Engineer: The target is an antitoxin Xre-like helix-turn-helix domain-containing protein from Gammaproteobacteria. Its helical site mixes hydrophobic and charged side chains, so a binder has to cover the greasy surface without burying charges unpaired. We begin with a 64-residue minibinder.

Target sequence: MSLADIQKISAEKHQSTVGLRTAVTIMERWGASREQMSRILRVSGSTLARAKAGNGTIALDNDQLDRISYVLNIHGTLRLIFDNPDNVYGFLKLPNDNAFFNGRQPLSVMADGSFASLYETFRRIDGLRGAMW

Starting binder: MSEKKKEDESAVFEFLFNRILARLLRFARRAGSERLRRFWRSEGGKEHLRKTLKYFVEFVAEVL

Folding the sequences together gives this model.
């Protein structure tokens, strides 16, 4: 393993750790419980606490990294759709009659623990950009 | 914005850039599109992605 490889791995771990902390902050603003955040990212409560504390790097697998990226993507998409912070951070807690959500809160659906539910929640929110034309 | 906040913003940008670029390349491969693969591997394609992510970086600053 070269020095350049070590430096790249270190940078990627730093970047993903900051990504994790950012995702946790976003989910807190959405009003997600610790249990919901754990299920969305498939991380332990101790990992959530370490992310918030900001000390050191946190080892994450590809599934967890992808889940983090979708949380960030959902946030960015909501910010593109809505100007009002109450809508940006409140939308996921509103019961939603779309067939996929079936009257449930999108936040509850994405927190069922499966990657598919998180991904499909993103897909429905991303689709709102086209529907608002 | 503090220097720490700008460093965190940059870290999140690089994280998203790498994850999304990887997804776009995987999609192009599964779709069998060499044109899309060349585009996302090119500097022009990457710059297009950076411009698209610029807004997400600005939004992340709100929570950093």
């Amino acid at each position: 393993m070269s020095l350049a490889d070590i430096q790249k791995i270190s940078a990627e771990k730093h970047q993903s750790t900051v990504g994790l902390r950012t995702a946790v902050t976003i989910m807190e603003r959405w009003g997600a419980s610790r249990e919901q955040m754990s299920r969305i990212l498939r991380v332990s409560g101790s990992t959530l606490a370490r992310a918030k504390a900001g000390n050191g790097t946190i080892a994450l697998d590809n599934d967890q990294l992808d889940r983090i990226s979708y949380v960030l993507n959902i946030h960015g998409t909501l910010r593109l759709i809505f100007d009002n912070p109450d809508n940006v951070y409140g939308f996921l807690k509103l019961p939603n009659d779309n067939a996929f959500f079936n009257g449930r809160q999108p936040l509850s659906v994405m927190a069922d623990g499966s990657f598919a539910s998180l991904y499909e929640t993103f897909r429905r929110i991303d689709g709102l950009r086209g529907a608002m034309w | 914005m503090s220097e720490k906040k700008k460093e965190d913003e940059s870290a999140v940008f690089e994280f998203l850039f790498n994850r999304i670029l990887a997804r776009l390349l995987r999609f192009a491969r599964r779709a069998g599109s060499e044109r899309l693969r060349r585009f996302w591997r090119s500097e022009g394609g990457k710059e297009h992605l950076r411009k698209t992510l610029k807004y997400f970086v600005e939004f992340v600053a709100e929570v950093l």

Analyst: Every structure and change in binding here is predicted rather than measured. Each mutant is built on the best design so far and compared with it, and its edits carry forward only if it does better.

Engineer: What's the effect of V12W and E14K on binding?

Analyst: Strongly negative, as predicted. In the binder's first helix, V12 rests against target V18, and E14 against target Q15. The mutant has no reliable placement, so crowding by tryptophan is only a guess.

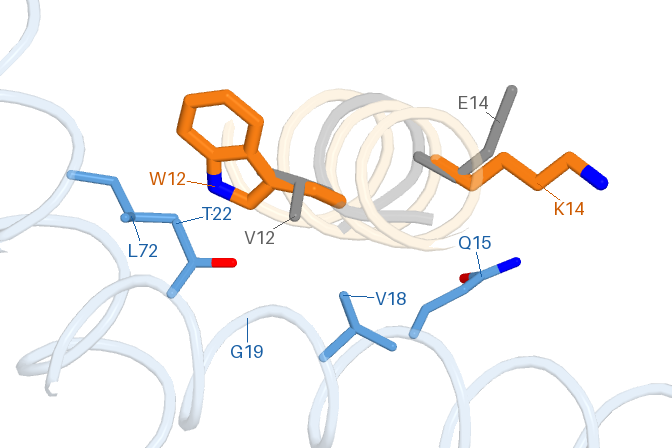
V12W and E14K overlaid on the earlier pose near target Q15 and V18, with old side chains gray, new ones orange and target residues blue. Only one of the repeated predictions is pictured each time, with dashes for its possible hydrogen bonds; the text goes by what most predictions agree on, which may be fewer bonds.

Engineer: What happens to affinity with F15G, L16N, N18Y and F59H?

Analyst: Predicted affinity falls sharply, and no dependable complex emerges. Binder N18 only grazes the target, but F15 and L16 cover a patch around target L72, and binder F59 meets target L80. Giving up so much hydrophobic surface is a likely cause.

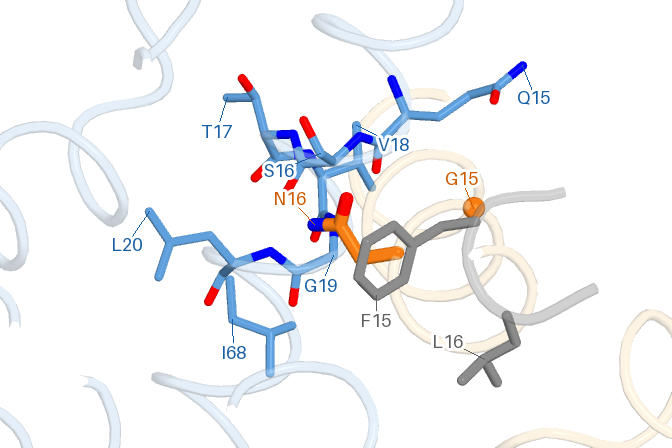
F15G and L16N overlaid on the earlier pose near target Q15, S16 and I68.

Engineer: Would R23N and F59E help or hurt?

Analyst: Hurt, in the model. Binder N23 swaps a hydrogen bond to target S69 for bonds to D66 and Y70. Binder E59 gains a salt bridge to target R79 but leaves G76 and L80, while binder E62 loses its hydrogen bond to target Y89. The new polar contacts apparently don't repay the losses.

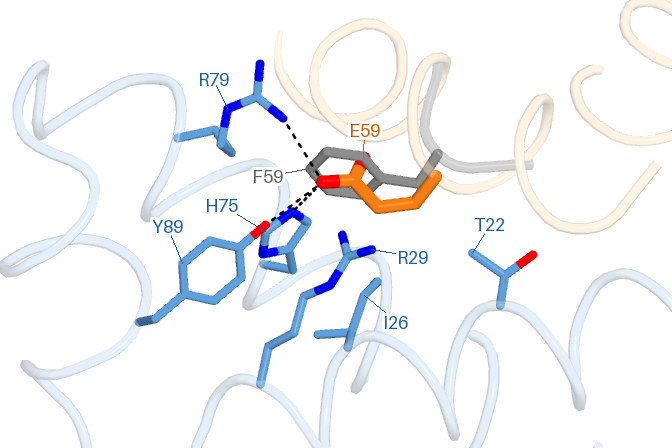
F59E near target H75, R79 and Y89, with the old binder overlaid on the new pose.

Engineer: How do D8E, E14K, L16F and R23E look for binding?

Analyst: Poor; modelled binding deteriorates. The pose shifts, with binder F16 reaching target L65 and I68 while binder positions 8 and 14 disengage. Losing the salt bridge to target R21 may contribute, as may placing E23 beside the target's equally negative D66.

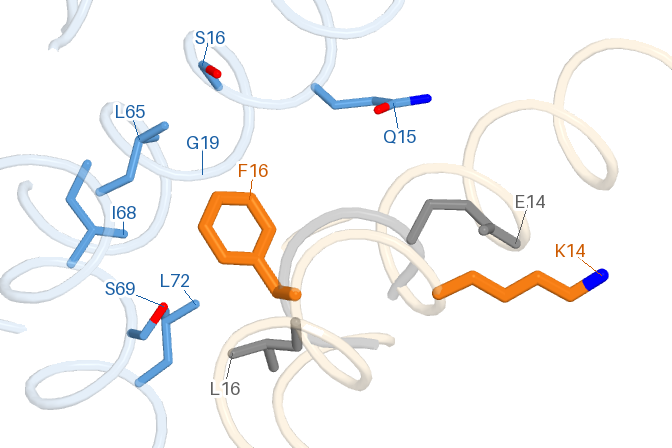
L16F and E14K with target Q15, L65, I68 and L72.

Engineer: Is binding better after D8F, R19E, F56D and F59L?

Analyst: No, it's predicted to be far worse, with no trustworthy pose. The edits remove salt bridges to target R21 and D66, and put a carboxylate where binder F56 covers target G76 and L80. Burying that charge would probably be costly.

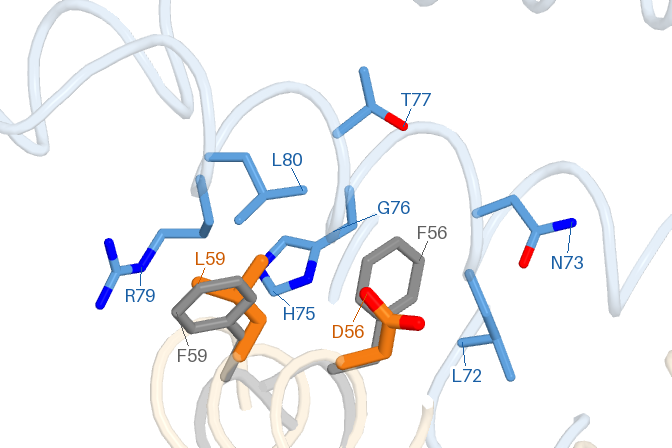
F56D and F59L overlaid on the earlier pose near target G76, R79 and L80.

Engineer: What's the effect of A11M, F15H, R19Y and R23L?

Analyst: Very negative, by prediction. All four original residues touch the target, with F15 lying against target L65, I68 and L72. Polar histidine may suit that patch badly, but the mutant's geometry is too uncertain to tell.

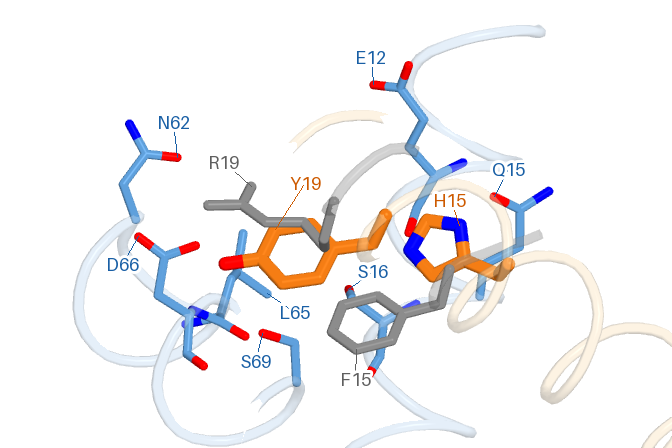
F15H and R19Y overlaid on the earlier pose near target Q15, L65 and D66.

Engineer: What happens to affinity with just F15Y and R19V?

Analyst: Computed affinity drops steeply, and the binder finds no convincing position. Tyrosine brings a hydroxyl to a largely hydrophobic patch, while valine lacks the reach of R19 along target L65, D66 and S69. Either could be responsible.

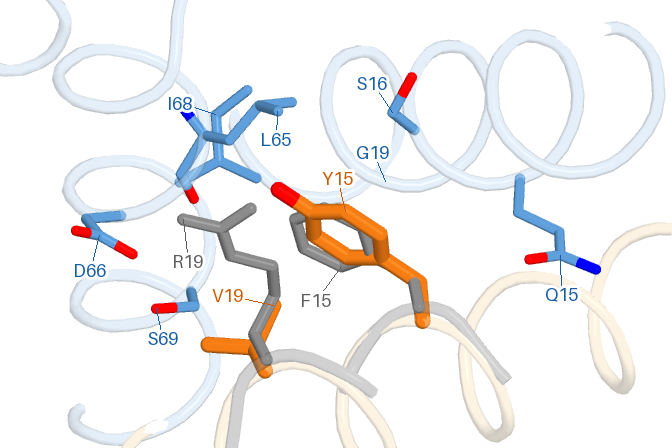
F15Y and R19V overlaid on the earlier pose near target L65, D66 and I68.

Engineer: Would F39Y and F59K help or hurt?

Analyst: They're predicted to help, making this the best design so far. Binder position 39 has no stable target contact either way. K59 leaves target G76 and L80 and stays against R79 despite their like charges, which hardly explains a gain. The benefit may lie nearby, where binder V60 now meets target L72, and V63 meets target T25 and H75.

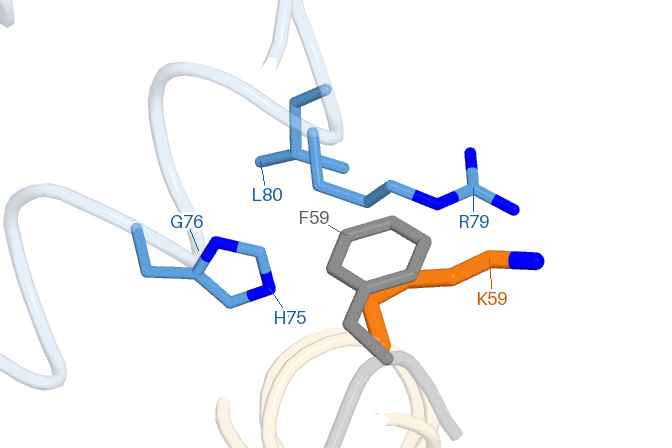
F59K with target G76, R79 and L80.

Engineer: On that background, how do D8S, N18H, K59R and V63K look?

Analyst: Very poor; predicted binding deteriorates badly. Binder R59 gains hydrogen bonds to target R79, and H18 still only brushes target Q15. However, S8 loses the salt bridge to target R21, and K63 abandons valine's packing against target T25, I26 and H75. Those losses plausibly dominate.

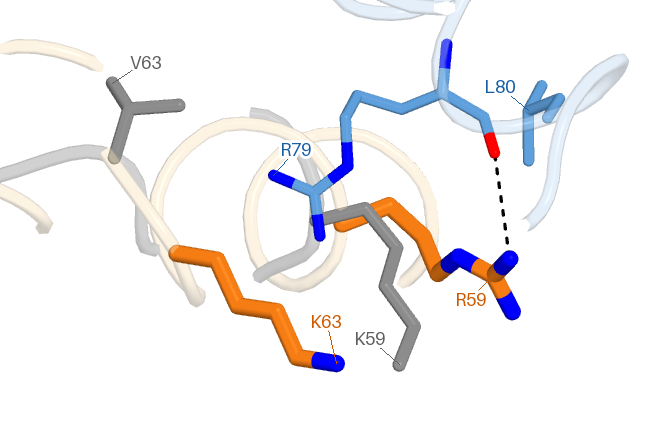
V63K and K59R near target R79 and L80, with the old binder overlaid on the new pose.

Engineer: Is binding better after R19Q and L64K?

Analyst: No, it's much worse in the model. Binder Q19 hydrogen-bonds to target D66 but lacks arginine's contacts with target N62 and L65. K64 leaves target T22, and its backbone bonds to target Y89. Reduced packing at both positions may be the cost.

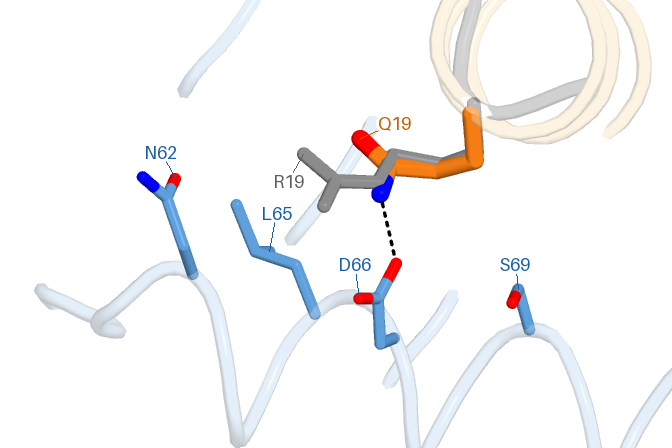
R19Q with target N62, L65, D66 and S69.

Engineer: What's the effect of A11T and F56L?

Analyst: Negative, as computed. Binder T11 adds contact with target H14, but L56 falls short of target L80, which binder Y55 also loses. Uncovering that leucine may outweigh the new polar contacts along the binder's first helix.

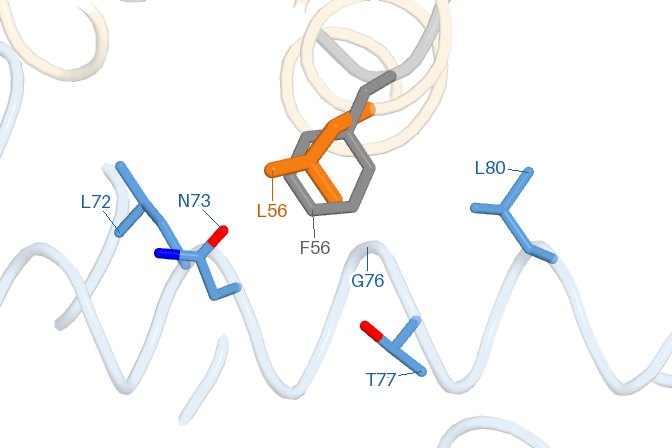
F56L with target N73, G76 and L80.

Engineer: What happens to affinity with F15W, R23Y, F56M and K59F?

Analyst: It's expected to fall a long way, and no credible pose remains. Tryptophan may be too large for the space binder F15 fills, and methionine replaces the ring over target G76, but the edits can't be separated.

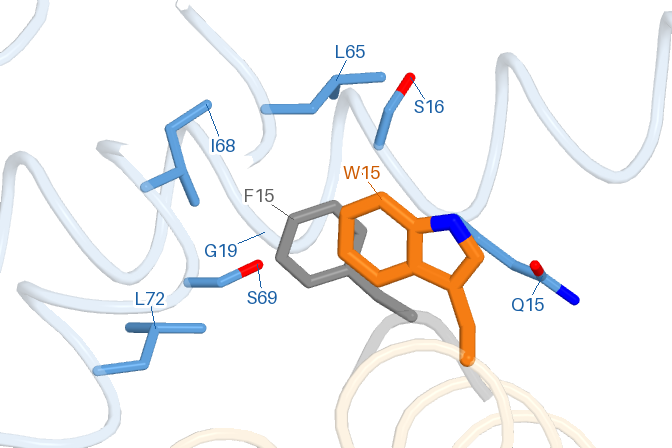
F15W with target L65, I68 and L72.

Engineer: Would K4R, R19L, E62K and L64K help or hurt?

Analyst: Hurt badly, by prediction, leaving the placement unresolved. Binder R19 and E62 form salt bridges with target D66 and R79, and neither replacement can. Added lysines near the target's R79 could also repel it.

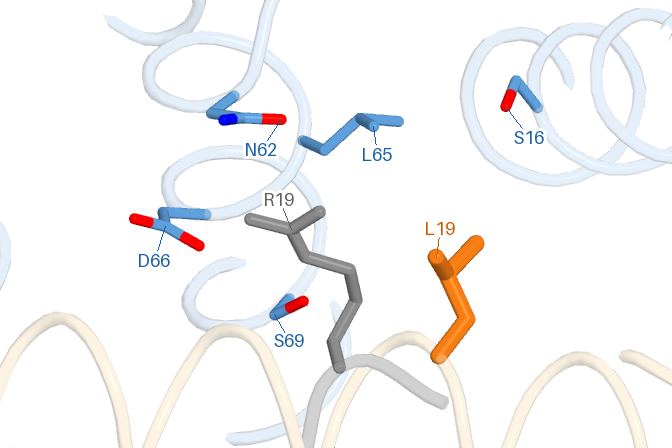
R19L with target L65, D66 and S69.

Engineer: How do V12L and Y55P look?

Analyst: Promising: predicted binding improves, and both edits stay. Binder V12 only skims the target by now, whereas the longer L12 settles against target T22. P55 gives up target L80, but binder K59 picks it up and adds a backbone hydrogen bond to target R79. Proline often disturbs helices, and its own contribution is unclear.

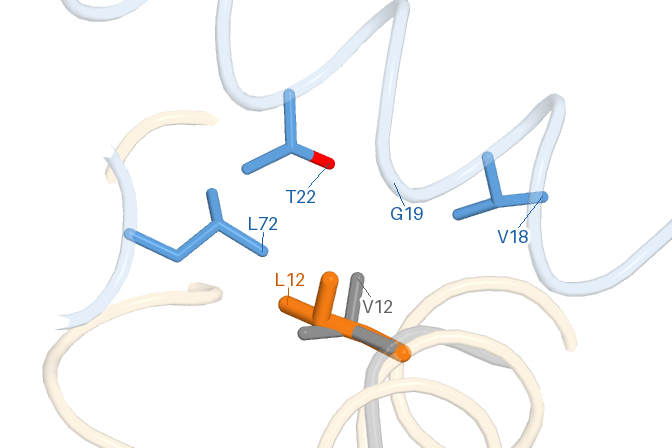
V12L with target V18, T22 and L72.

Engineer: Is binding better after D8E, L49M, L53I and E62M?

Analyst: No, it's modelled as worse. Binder E8 keeps the salt bridge to target R21, and binder positions 49 and 53 stay off the interface. M62 touches target R79 but cannot pair with its charge, which is a plausible cause.

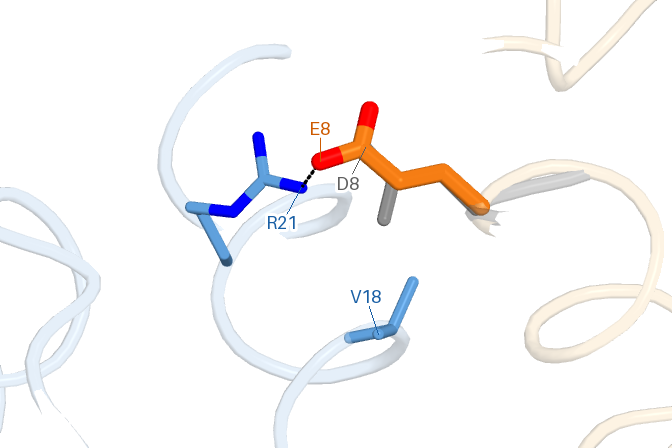
D8E with target V18 and R21.

Engineer: What's the effect of D8H and K59Y?

Analyst: Negative, in the prediction. Binder Y59 keeps lysine's contacts with target R79 and L80. H8 trades the salt bridge to target R21 for packing on V18 and a hydrogen bond to T22, perhaps a poor exchange. Binder L64 also leaves target T22.

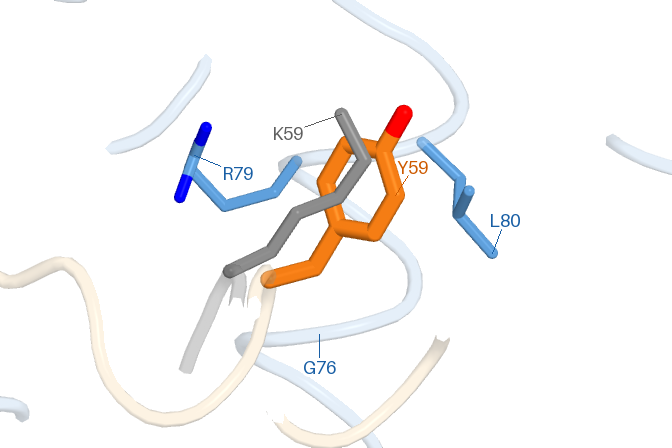
K59Y with target G76, R79 and L80.

Engineer: What happens to affinity with F56N and E62K?

Analyst: Predicted affinity plunges. Binder N56 hardly reaches the surface that phenylalanine covers, and K62 turns a salt bridge with target R79 into a meeting of positive charges. Both probably matter.

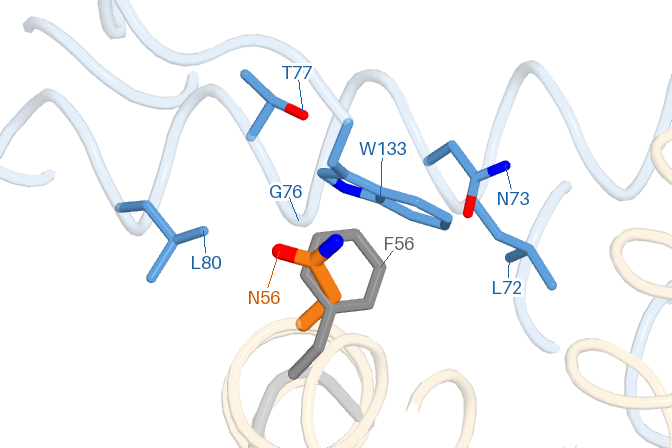
F56N with target N73, G76, T77 and L80.

Engineer: Would E9R, L16M, R19M and R37E help or hurt?

Analyst: Help, as modelled, so all four are kept. Binder positions 9 and 37 make no lasting target contact, and M16 retains target L72 while releasing S69. M19 loses arginine's salt bridge but lies along target L65, D66 and S69, and binder R23 gains a hydrogen bond to target N73. A long, flexible chain may matter more than charge at 19, though no edit is isolated.

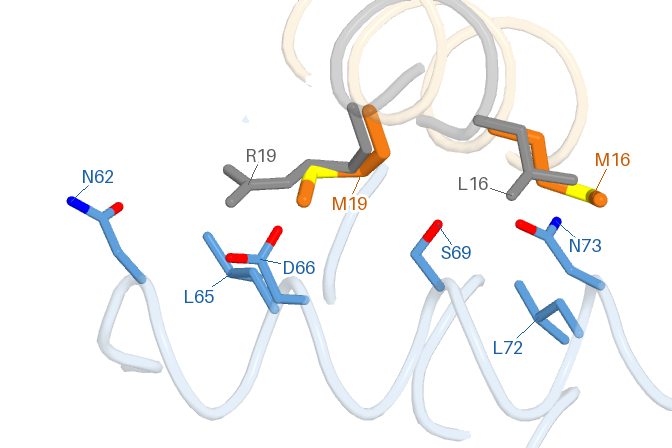
R19M and L16M with target L65, D66, S69 and L72.

Engineer: Which design is best overall?

Analyst: That last mutant, which is predicted to bind far better than the start, with a confidently modelled interface. It carries E9R, V12L, L16M, R19M, R37E, F39Y, Y55P and F59K.

Final binder: MSEKKKEDRSALFEFMFNMILARLLRFARRAGSERLERYWRSEGGKEHLRKTLKPFVEKVAEVL

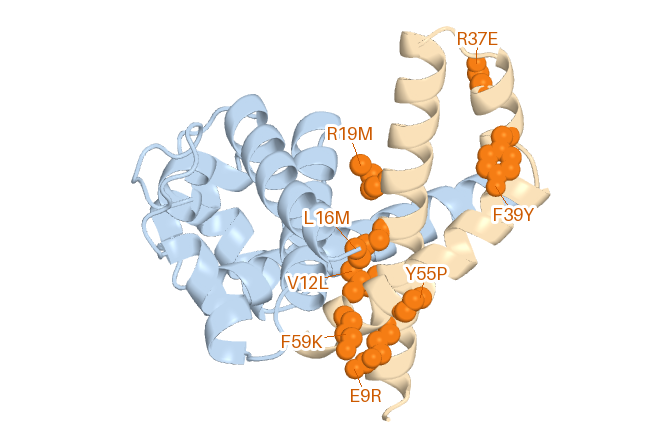
The final complex, with the target pale blue, the binder pale orange and side chains that differ from the start as orange spheres.

Engineer: So what does this target want from a binder?

Analyst: The predictions favor hydrophobic packing from two binder helices. On the first, F15 covers target L65, I68 and L72, supported by leucine at binder position 12 and methionines at 16 and 19. On the third, F56 covers target G76 and L80, and V63 meets target T25 and I26. Complementary charges flank them: binder D8 pairs with target R21, binder E62 with target R79, and binder R26 with target D66, while binder R23 hydrogen-bonds to target Y70 and N73.

They disfavor replacing either of those phenylalanines, removing the acid at 8 or 62, or putting lysine at 62 through 64. Every mutant combines edits, so these preferences remain inferences.